# Antibody Fv variants against methylmalonyl-CoA/ethylmalonyl-CoA epimerase

Target, methylmalonyl-CoA/ethylmalonyl-CoA epimerase (residues unprefixed): MIKVEVTMEILQVAQHADDLDRASAFYEMLLGGPPAACNTTAGVLYFNVGRSRLLLDAAAPSCTFSFLVDDVRQSIERMHTLGVEVVDEPHVVFTHTDDTLGPAGNDEWLALIRDSEGNTVGLISHEPRHDP

Starting Fv (heavy chain H:, light chain L:, each numbered sequentially): VH: QVQLVQSGAEVKKPGASVKVSCKASGYSFRYGVTNWVRQAPGQGLEWIGWISIFYGKPKYNEKFKGRVTMTRDTSISTAYMELSRLRSDDTAVYYCATVDGGPKSGLLYWGQGTLVTVSS VL: DIQMTQSPSSLSASVGDRVTITCKASQNILNGLAWFQQKPGKAPKALIYSASTLTSGVPSRFSGSGSGTDFTLTISSLQPEDFATYYCQQARQLPTTFGQGTKLEIK

This is the structural model for those sequences.
């Protein structure tokens, strides 16, 4: 039996939000559920995202990160319908030829949207390759 | 022991400015958020704004935007609130209060208050 | 802005009484509600945060309940030191706002 040491995990991503009410509405729509916690006297709003949490922080600087989604093209169709700004339309950024960065045999699809606070947010999906 | 010690009472004329200080001890000031709340005589509590000490970034109640400035000096564990263009209805006790114990905590620790009197 | 309305504005009670103070928010604030006690000439003292969590050092006769728009502070057996003004505060949306206060007086 091979044991590995406990590894670091990304527990939290902190993202800037000027208006926590507006951010709450946006991320409830995007993530499909209500916030886990809100404390406006500390300027914070939390959403659970898988094993991690998204912190919307009224004092934090803006950052960039990407959510894993099932189908980025479908997600972007939804964003267009809801009037969300699409910064970059879905496109393949590279192919996973082995398992180093993601599941082999898949293309990595990326799109960029603008959230309610002006941040750029990535959406990534892993789609099976389509050989012509 | 957590303490928030505020500067002394002030008497001002309409149109002047006042700067109230709030010196903190006994908790992690650097990573806290200092709120400012006022209470006019015989009245309830009104939130003015807060400042994130780590980021140095304030957030103001729109009622006071344009007249209030919040700053801090981490080297002396002190937060400041300055209110300008004072008028008689700004007469109140001004409190600093901190959020401690994490993002779900209330305003657990309060300064003793600073009476600001604005009279013609 | 979210308005916080307390009931009653004042009440008289005797030592040993069970006292209930309510707070209504003009819109859903989930559990983002705090309760404070204030005595004349003193700063407010935190009693409860997140609607029902007792602040360290606060006697267990104080309890909070509710979520959404309707919240209650209960003192199960009133003590002489409990005569004060009580405020609720919503911490869901900026500007954070306080109720107008409930003055609790000795009968």
């Amino acid at each position: 039996m091979i044991k590995v040491e406990v590894t670091m995990e990304i527990l939290q991503v902190a993202q800037h939000a000027d208006d926590l009410d507006r951010a709450s509405a946006f991320y409830e729509m995007l993530l499909g559920g209500p916030p886990a916690a809100c404390n406006t006297t500390a300027g914070v709003l939390y959403f659970n995202v898988g094993r991690s949490r998204l912190l919307l922080d009224a004092a934090a600087p803006s950052c960039t990160f990407s959510f894993l989604v099932d189908d980025v093209r479908q997600s972007i169709e939804r964003m267009h319908t809801l009037g969300v700004e699409v910064v970059d339309e879905p496109h393949v950024v590279f192919t996973h030829t082995d398992d180093t960065l993601g599941p082999a045999g898949n293309d990595e699809w990326l799109a960029l949207i603008r959230d309610s606070e002006g941040n750029t947010v990535g959406l990534i999906s892993h789609e099976p390759r389509h050989d012509p | 022991q957590v303490q928030l010690v505020q500067s002394g009472a002030e008497v001002k004329k309409p149109g002047a400015s006042v700067k109230v200080s709030c010196k903190a001890s006994g908790y992690s000031f650097r990573y806290g958020v200092t709120n400012w709340v006022r209470q006019a005589p015989g009245q309830g509590l009104e939130w003015i704004g807060w400042i994130s000490i780590f980021y140095g970034k304030p957030k103001y109640n729109e009622k006071f935007k344009g007249r209030v400035t919040m700053t801090r000096d981490t080297s002396i564990s002190t937060a400041y609130m300055e209110l300008s263009r004072l008028r008689s209805d700004d007469t109140a006790v001004y409190y600093c209060a901190t959020v401690d114990g994490g993002p779900k905590s209330g305003l657990l620790y309060w300064g003793q208050g600073t009476l600001v009197t604005v009279s013609s | 802005d979210i308005q916080m309305t307390q009931s009653p504005s004042s009440l008289s009670a005797s030592v040993g009484d069970r006292v209930t103070i309510t707070c209504k928010a003009s819109q859903n604030i989930l559990n983002g509600l705090a309760w404070f006690q204030q005595k004349p000439g003193k700063a407010p003292k935190a009693l409860i945060y997140s609607a029902s969590t007792l602040t360290s050092g606060v006697p267990s006769r104080f309890s909070g309940s509710g979520s959404g728009t309707d919240f209650t502070l209960t003192i199960s057996s009133l003590q002489p030191e409990d005569f004060a003004t009580y405020y609720c505060q919503q911490a869901r949306q900026l500007p954070t706002t306080f109720g107008q206060g409930t003055k609790l007086e000795i009968k």

All structures and binding effects described here were computed rather than measured.

## CDR-H3 and the target strands

Variant 1 carried H:P103->K/L:G32->N. In CDR-H3, H:P103 had rested against target Y46, while L:G32 in CDR-L1 had no persistent contact. Predicted affinity increased, and this variant became the parent sequence. H:K103 formed a backbone hydrogen bond to N39 and packed against A42 and V44. L:N32 only grazed C38, and L:R92 and L:Q93 lost their packing on C38 and D21, respectively. Replacing proline may have freed the loop to approach N39, although neither mutation was tested alone.

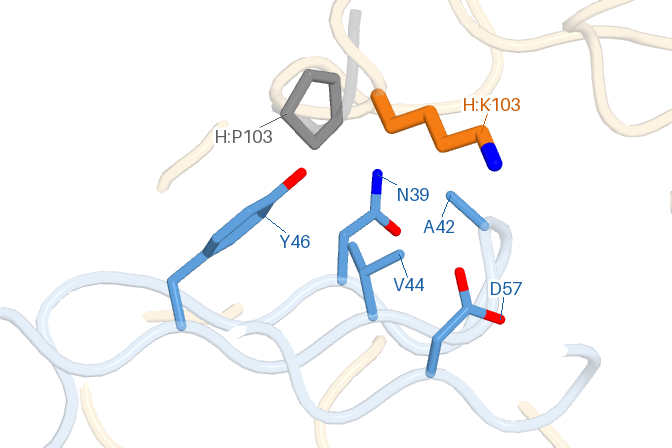
H:P103->K is shown with target N39, A42, V44, Y46 and D57, with the old side chain gray, the new one orange and target residues blue. Throughout, dashed lines are the polar contacts of just the one model drawn; the discussion ignores those that don't recur across predictions.

Variant 2 combined H:G106->M/H:L107->I/L:R92->K. H:G106 had no stable contact, H:L107 packed on T41, and L:R92 formed a salt bridge with D21 and a hydrogen bond to S24. A large decrease in predicted affinity followed, and no reliable binding pose was found. Lysine keeps the charge of arginine but offers fewer hydrogen bonds, while the heavy-chain mutations may have distorted CDR-H3. Any of the three could have been responsible.

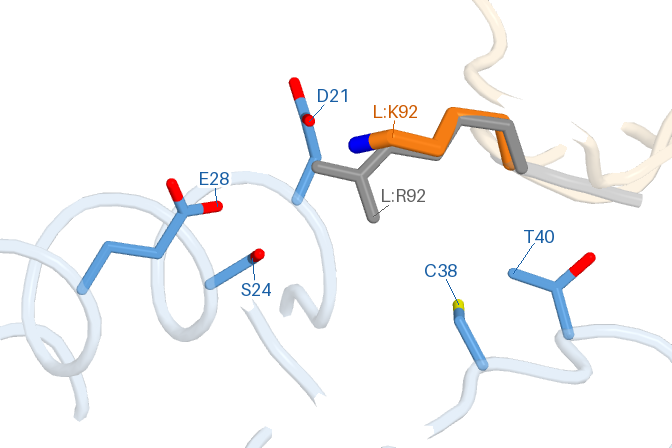
L:R92->K is overlaid on the parent pose with target D21, S24, E28, C38 and T40.

In variant 3, H:K104->I replaced a lysine that only brushed N39. This single mutation increased predicted affinity and was carried forward. H:I104 packed against Y46, the residue formerly touched by H:P103. A compact hydrophobic side chain probably suited the aromatic ring better than a flexible, charged one.

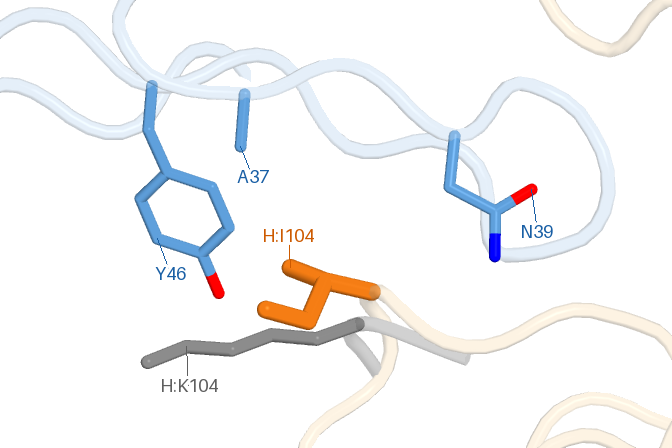
H:K104->I is shown with target A37, N39 and Y46.

## CDR-L3, target T40 and the neighboring helix

Variant 4 introduced L:A91->D, where the alanine backbone made two hydrogen bonds with T40, one of them to the target backbone. Predicted affinity decreased sharply, and the complex could not be modelled with confidence. Such close backbone contact probably left little room for a larger side chain, particularly a carboxylate that is costly to bury.

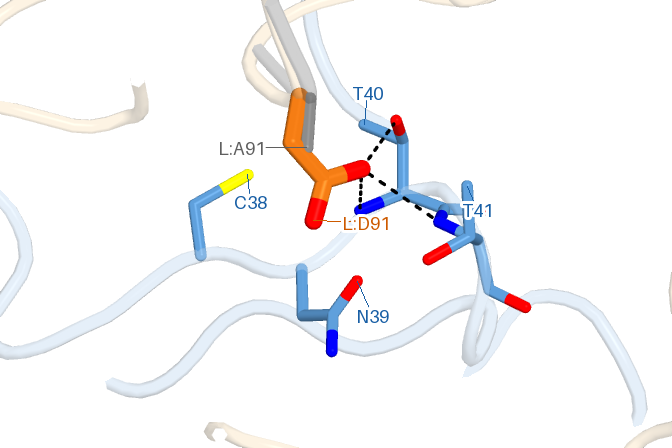
L:A91->D is shown with target C38, N39, T40 and T41.

Variant 5 was L:L30->R/L:A91->D/L:Q93->S. L:L30 in CDR-L1 had no lasting contact, L:A91 bonded to T40, and L:Q93 hydrogen-bonded to D21. The result was a steep decrease in predicted affinity, with no dependable pose. Because the aspartate alone had done the same, little could be inferred about the other two mutations.

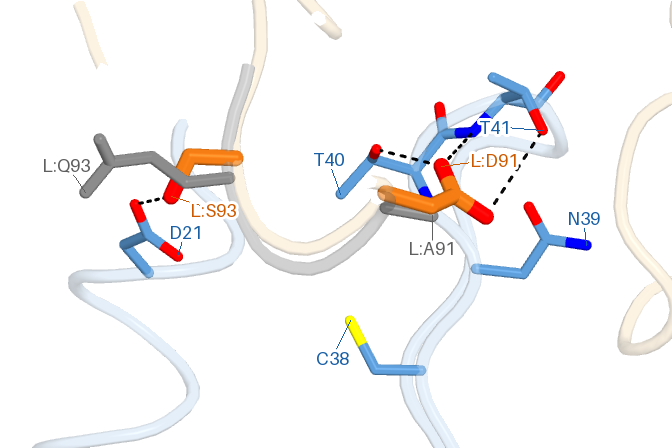
L:A91->D and L:Q93->S are shown with target D21, C38, N39, T40 and T41.

Variant 6, L:A91->D/L:Q93->S/L:L94->H, altered the same T40 and D21 partners along with a leucine that packed on T40. Here too, predicted affinity decreased greatly and the pose was unresolved. The aspartate was again a sufficient explanation and masked any effect of the histidine.

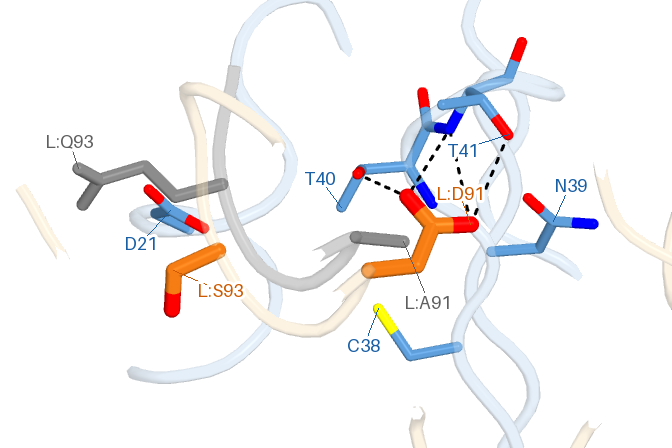
L:A91->D and L:Q93->S appear with target D21, C38, N39, T40 and T41.

Variant 7 paired H:S105->R/L:Q93->S. The backbone of H:S105 in CDR-H3 had hydrogen-bonded to N39, and L:Q93 to D21. Predicted affinity was essentially unchanged, so the parent sequence was retained. L:S93 kept the bond to D21, whereas H:R105 made only marginal contact with N39. A shorter polar side chain therefore appeared adequate at L:93.

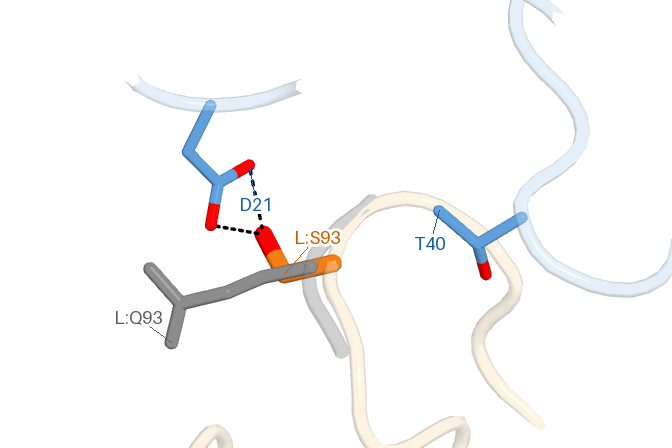
L:Q93->S is shown with target D21 and T40.

## CDR-H2 and the surrounding loop contacts

Variant 8 carried H:K59->Y/H:S105->R. H:K59 in CDR-H2 had engaged D18 through a salt bridge and a hydrogen bond to its backbone, and H:S105 had bonded to N39. Predicted affinity decreased markedly, leaving no credible pose. Since H:R105 had been tolerated in variant 7, the tyrosine was the likelier cause. A bulky, neutral ring probably could not reproduce the lysine's interactions with D18.

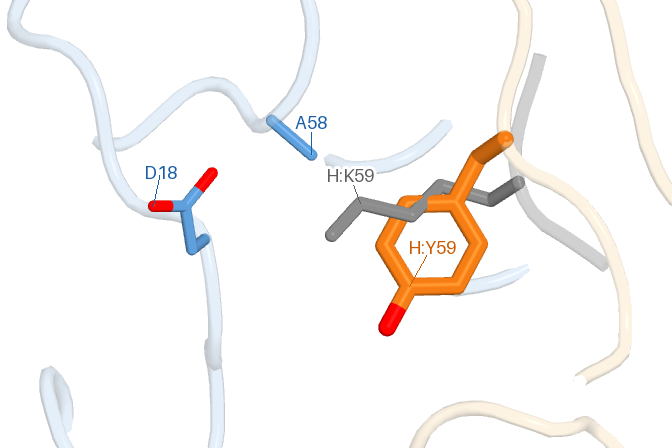
H:K59->Y is shown with target D18 and A58.

Variant 9 combined H:Y55->F/H:G102->S/L:L94->F. H:Y55 lay against A59, A60 and P61, H:G102 scarcely reached Y46, and L:L94 packed on T40. With an increase in predicted affinity, this variant became the parent sequence. H:F55 and H:S102 had the same contacts as their predecessors, but L:F94 now reached L20 and A58 as well as T40. Elsewhere, H:I104 gained packing on A37, while H:K57 and H:K59 lost their salt bridges to D18. The broader hydrophobic contact of L:F94 was a plausible source of the gain, though it was not isolated.

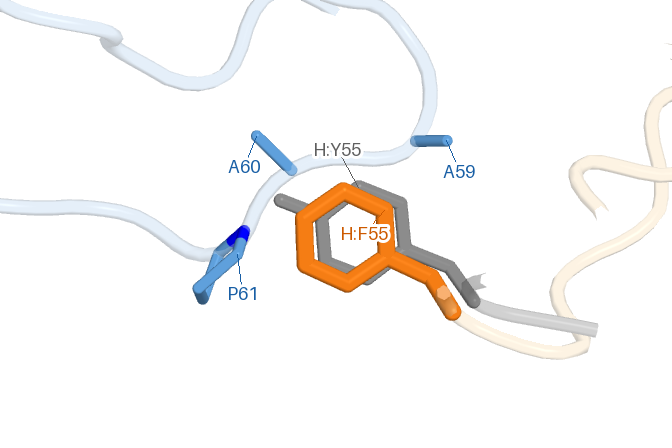
H:Y55->F is shown with target A59, A60 and P61.

In variant 10, H:V99->N/L:F94->H, the CDR-H3 valine had lightly touched N39, T41 and A42, and the phenylalanine had packed on L20, T40 and A58. Predicted affinity showed a large decrease, and no pose was well supported. Both mutations placed polar groups at previously nonpolar positions, which may have left hydrogen-bonding groups unsatisfied. Their effects could not be separated.

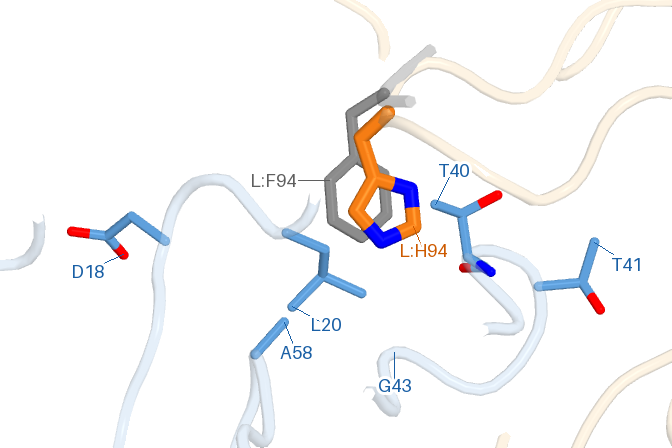
L:F94->H is overlaid on the parent pose with target D18, L20, T40, T41, G43 and A58.

Variant 11, H:F55->H/H:I104->G, changed the ring lying on A59, A60 and P61 and the isoleucine packed against A37 and Y46. It decreased predicted affinity severely and gave no trustworthy pose. Glycine removed a side chain shown to be favorable in variant 3 and may have loosened the loop. The smaller, more polar histidine may also have matched the alanine and proline surface poorly.

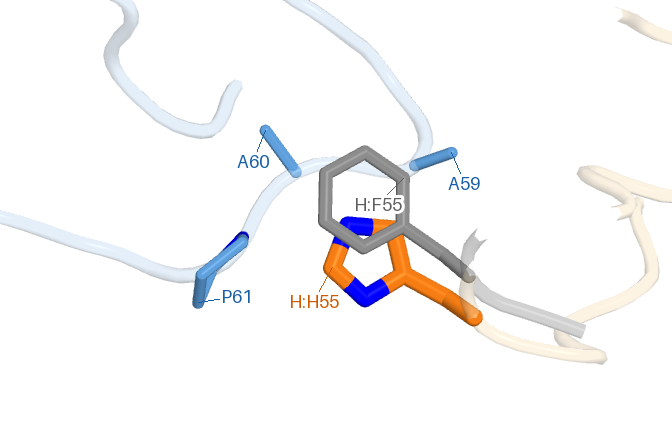
H:F55->H is overlaid on the parent pose with target A59, A60 and P61.

## CDR-L1 and the edge of the site

Variant 12 introduced L:N32->I/L:T96->N. By this stage L:N32 packed on C38 and hydrogen-bonded to its backbone, while L:T96 in CDR-L3 packed on T41. There was a large decrease in predicted affinity, and the Fv could not be placed reliably. An isoleucine side chain cannot make that hydrogen bond, and asparagine lacks the methyl group of threonine, so either mutation could have contributed.

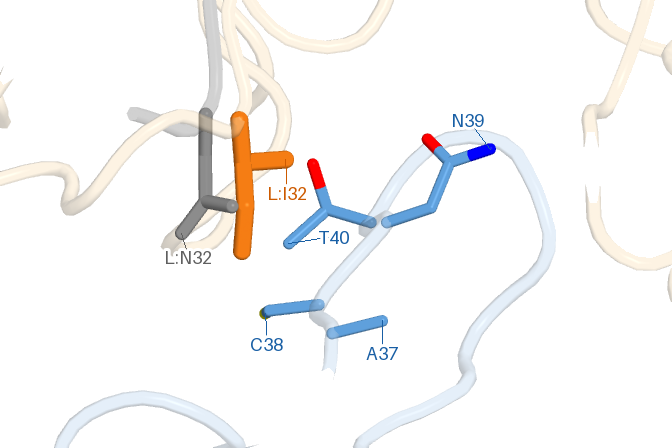
L:N32->I is overlaid on the parent pose with target A37, C38, N39 and T40.

Variant 13 made the single mutation L:L30->Y at a leucine that now packed against P35. Predicted affinity stayed about level, and the mutation was not kept. L:Y30 found no stable partner, L:N32 lost its packing on C38, and L:R92 lost a salt bridge with E28. The contacts did not explain why these losses cost so little.

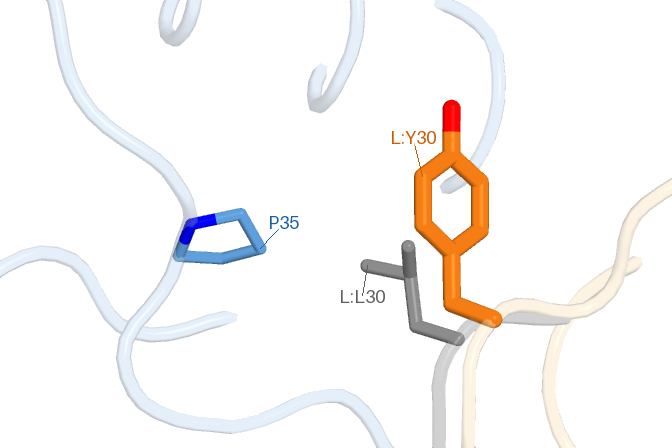
L:L30->Y is shown with target P35.

Variant 14 carried H:F55->Y/L:L30->R, restoring the original tyrosine over A59, A60 and P61 and replacing the leucine on P35. Predicted affinity increased, and both mutations were kept. H:Y55 preserved the ring's packing, and L:R30 formed a salt bridge with E28 on the target helix. This charge pair was the likelier contributor, although the mutations were not separated. Its presence in a favorable variant also supported attributing the variant 5 result to L:D91.

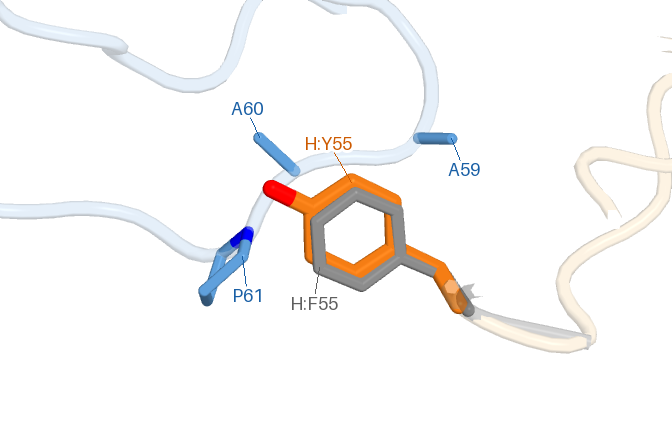
H:F55->Y is shown with target A59, A60 and P61.

## The interface as a whole

Variant 14 was the best design overall: VH: QVQLVQSGAEVKKPGASVKVSCKASGYSFRYGVTNWVRQAPGQGLEWIGWISIFYGKPKYNEKFKGRVTMTRDTSISTAYMELSRLRSDDTAVYYCATVDGSKISGLLYWGQGTLVTVSS VL: DIQMTQSPSSLSASVGDRVTITCKASQNIRNNLAWFQQKPGKAPKALIYSASTLTSGVPSRFSGSGSGTDFTLTISSLQPEDFATYYCQQARQFPTTFGQGTKLEIK

It differed from the start by H:G102->S/H:P103->K/H:K104->I/L:L30->R/L:G32->N/L:L94->F. Its predicted affinity was much higher, and its interface was modelled with moderate confidence.

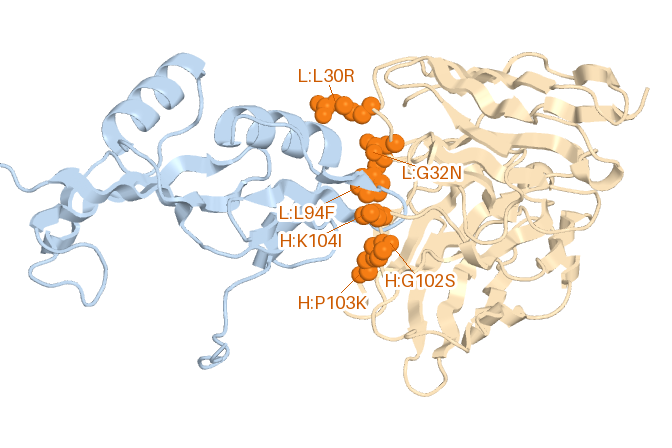
The final complex is shown with the target pale blue, the binder pale orange and side chains that differ from the start as orange spheres.

The predictions favored a binder that enclosed the target's T40–A42 loop and hydrogen-bonded to the main chain there. H:N35, H:W50 and L:A91 supplied those bonds, supported by packing from H:V33, H:V99, H:L107 and L:T96. Next to this loop, the backbones of H:K103 and H:S105 bonded to N39, and L:N32 bonded to C38.

Around this core, the predictions favored isoleucine at H:104 against A37 and Y46, phenylalanine at L:94 against L20, T40 and A58, and tyrosine or phenylalanine at H:55 over A59–P61. The acidic rim was matched by L:R30 at E28, L:R92 at D21 and H:K59 at the backbone of D18, while L:93 accepted glutamine or serine.

The clearest mutation to avoid was aspartate at L:91. Tyrosine at H:59 was also suspect. On evidence from combined mutations only, the predictions further disfavored polar replacements at H:55, H:99 and L:94, glycine at H:104, and changes to L:N32, L:R92, L:T96, H:G106 or H:L107.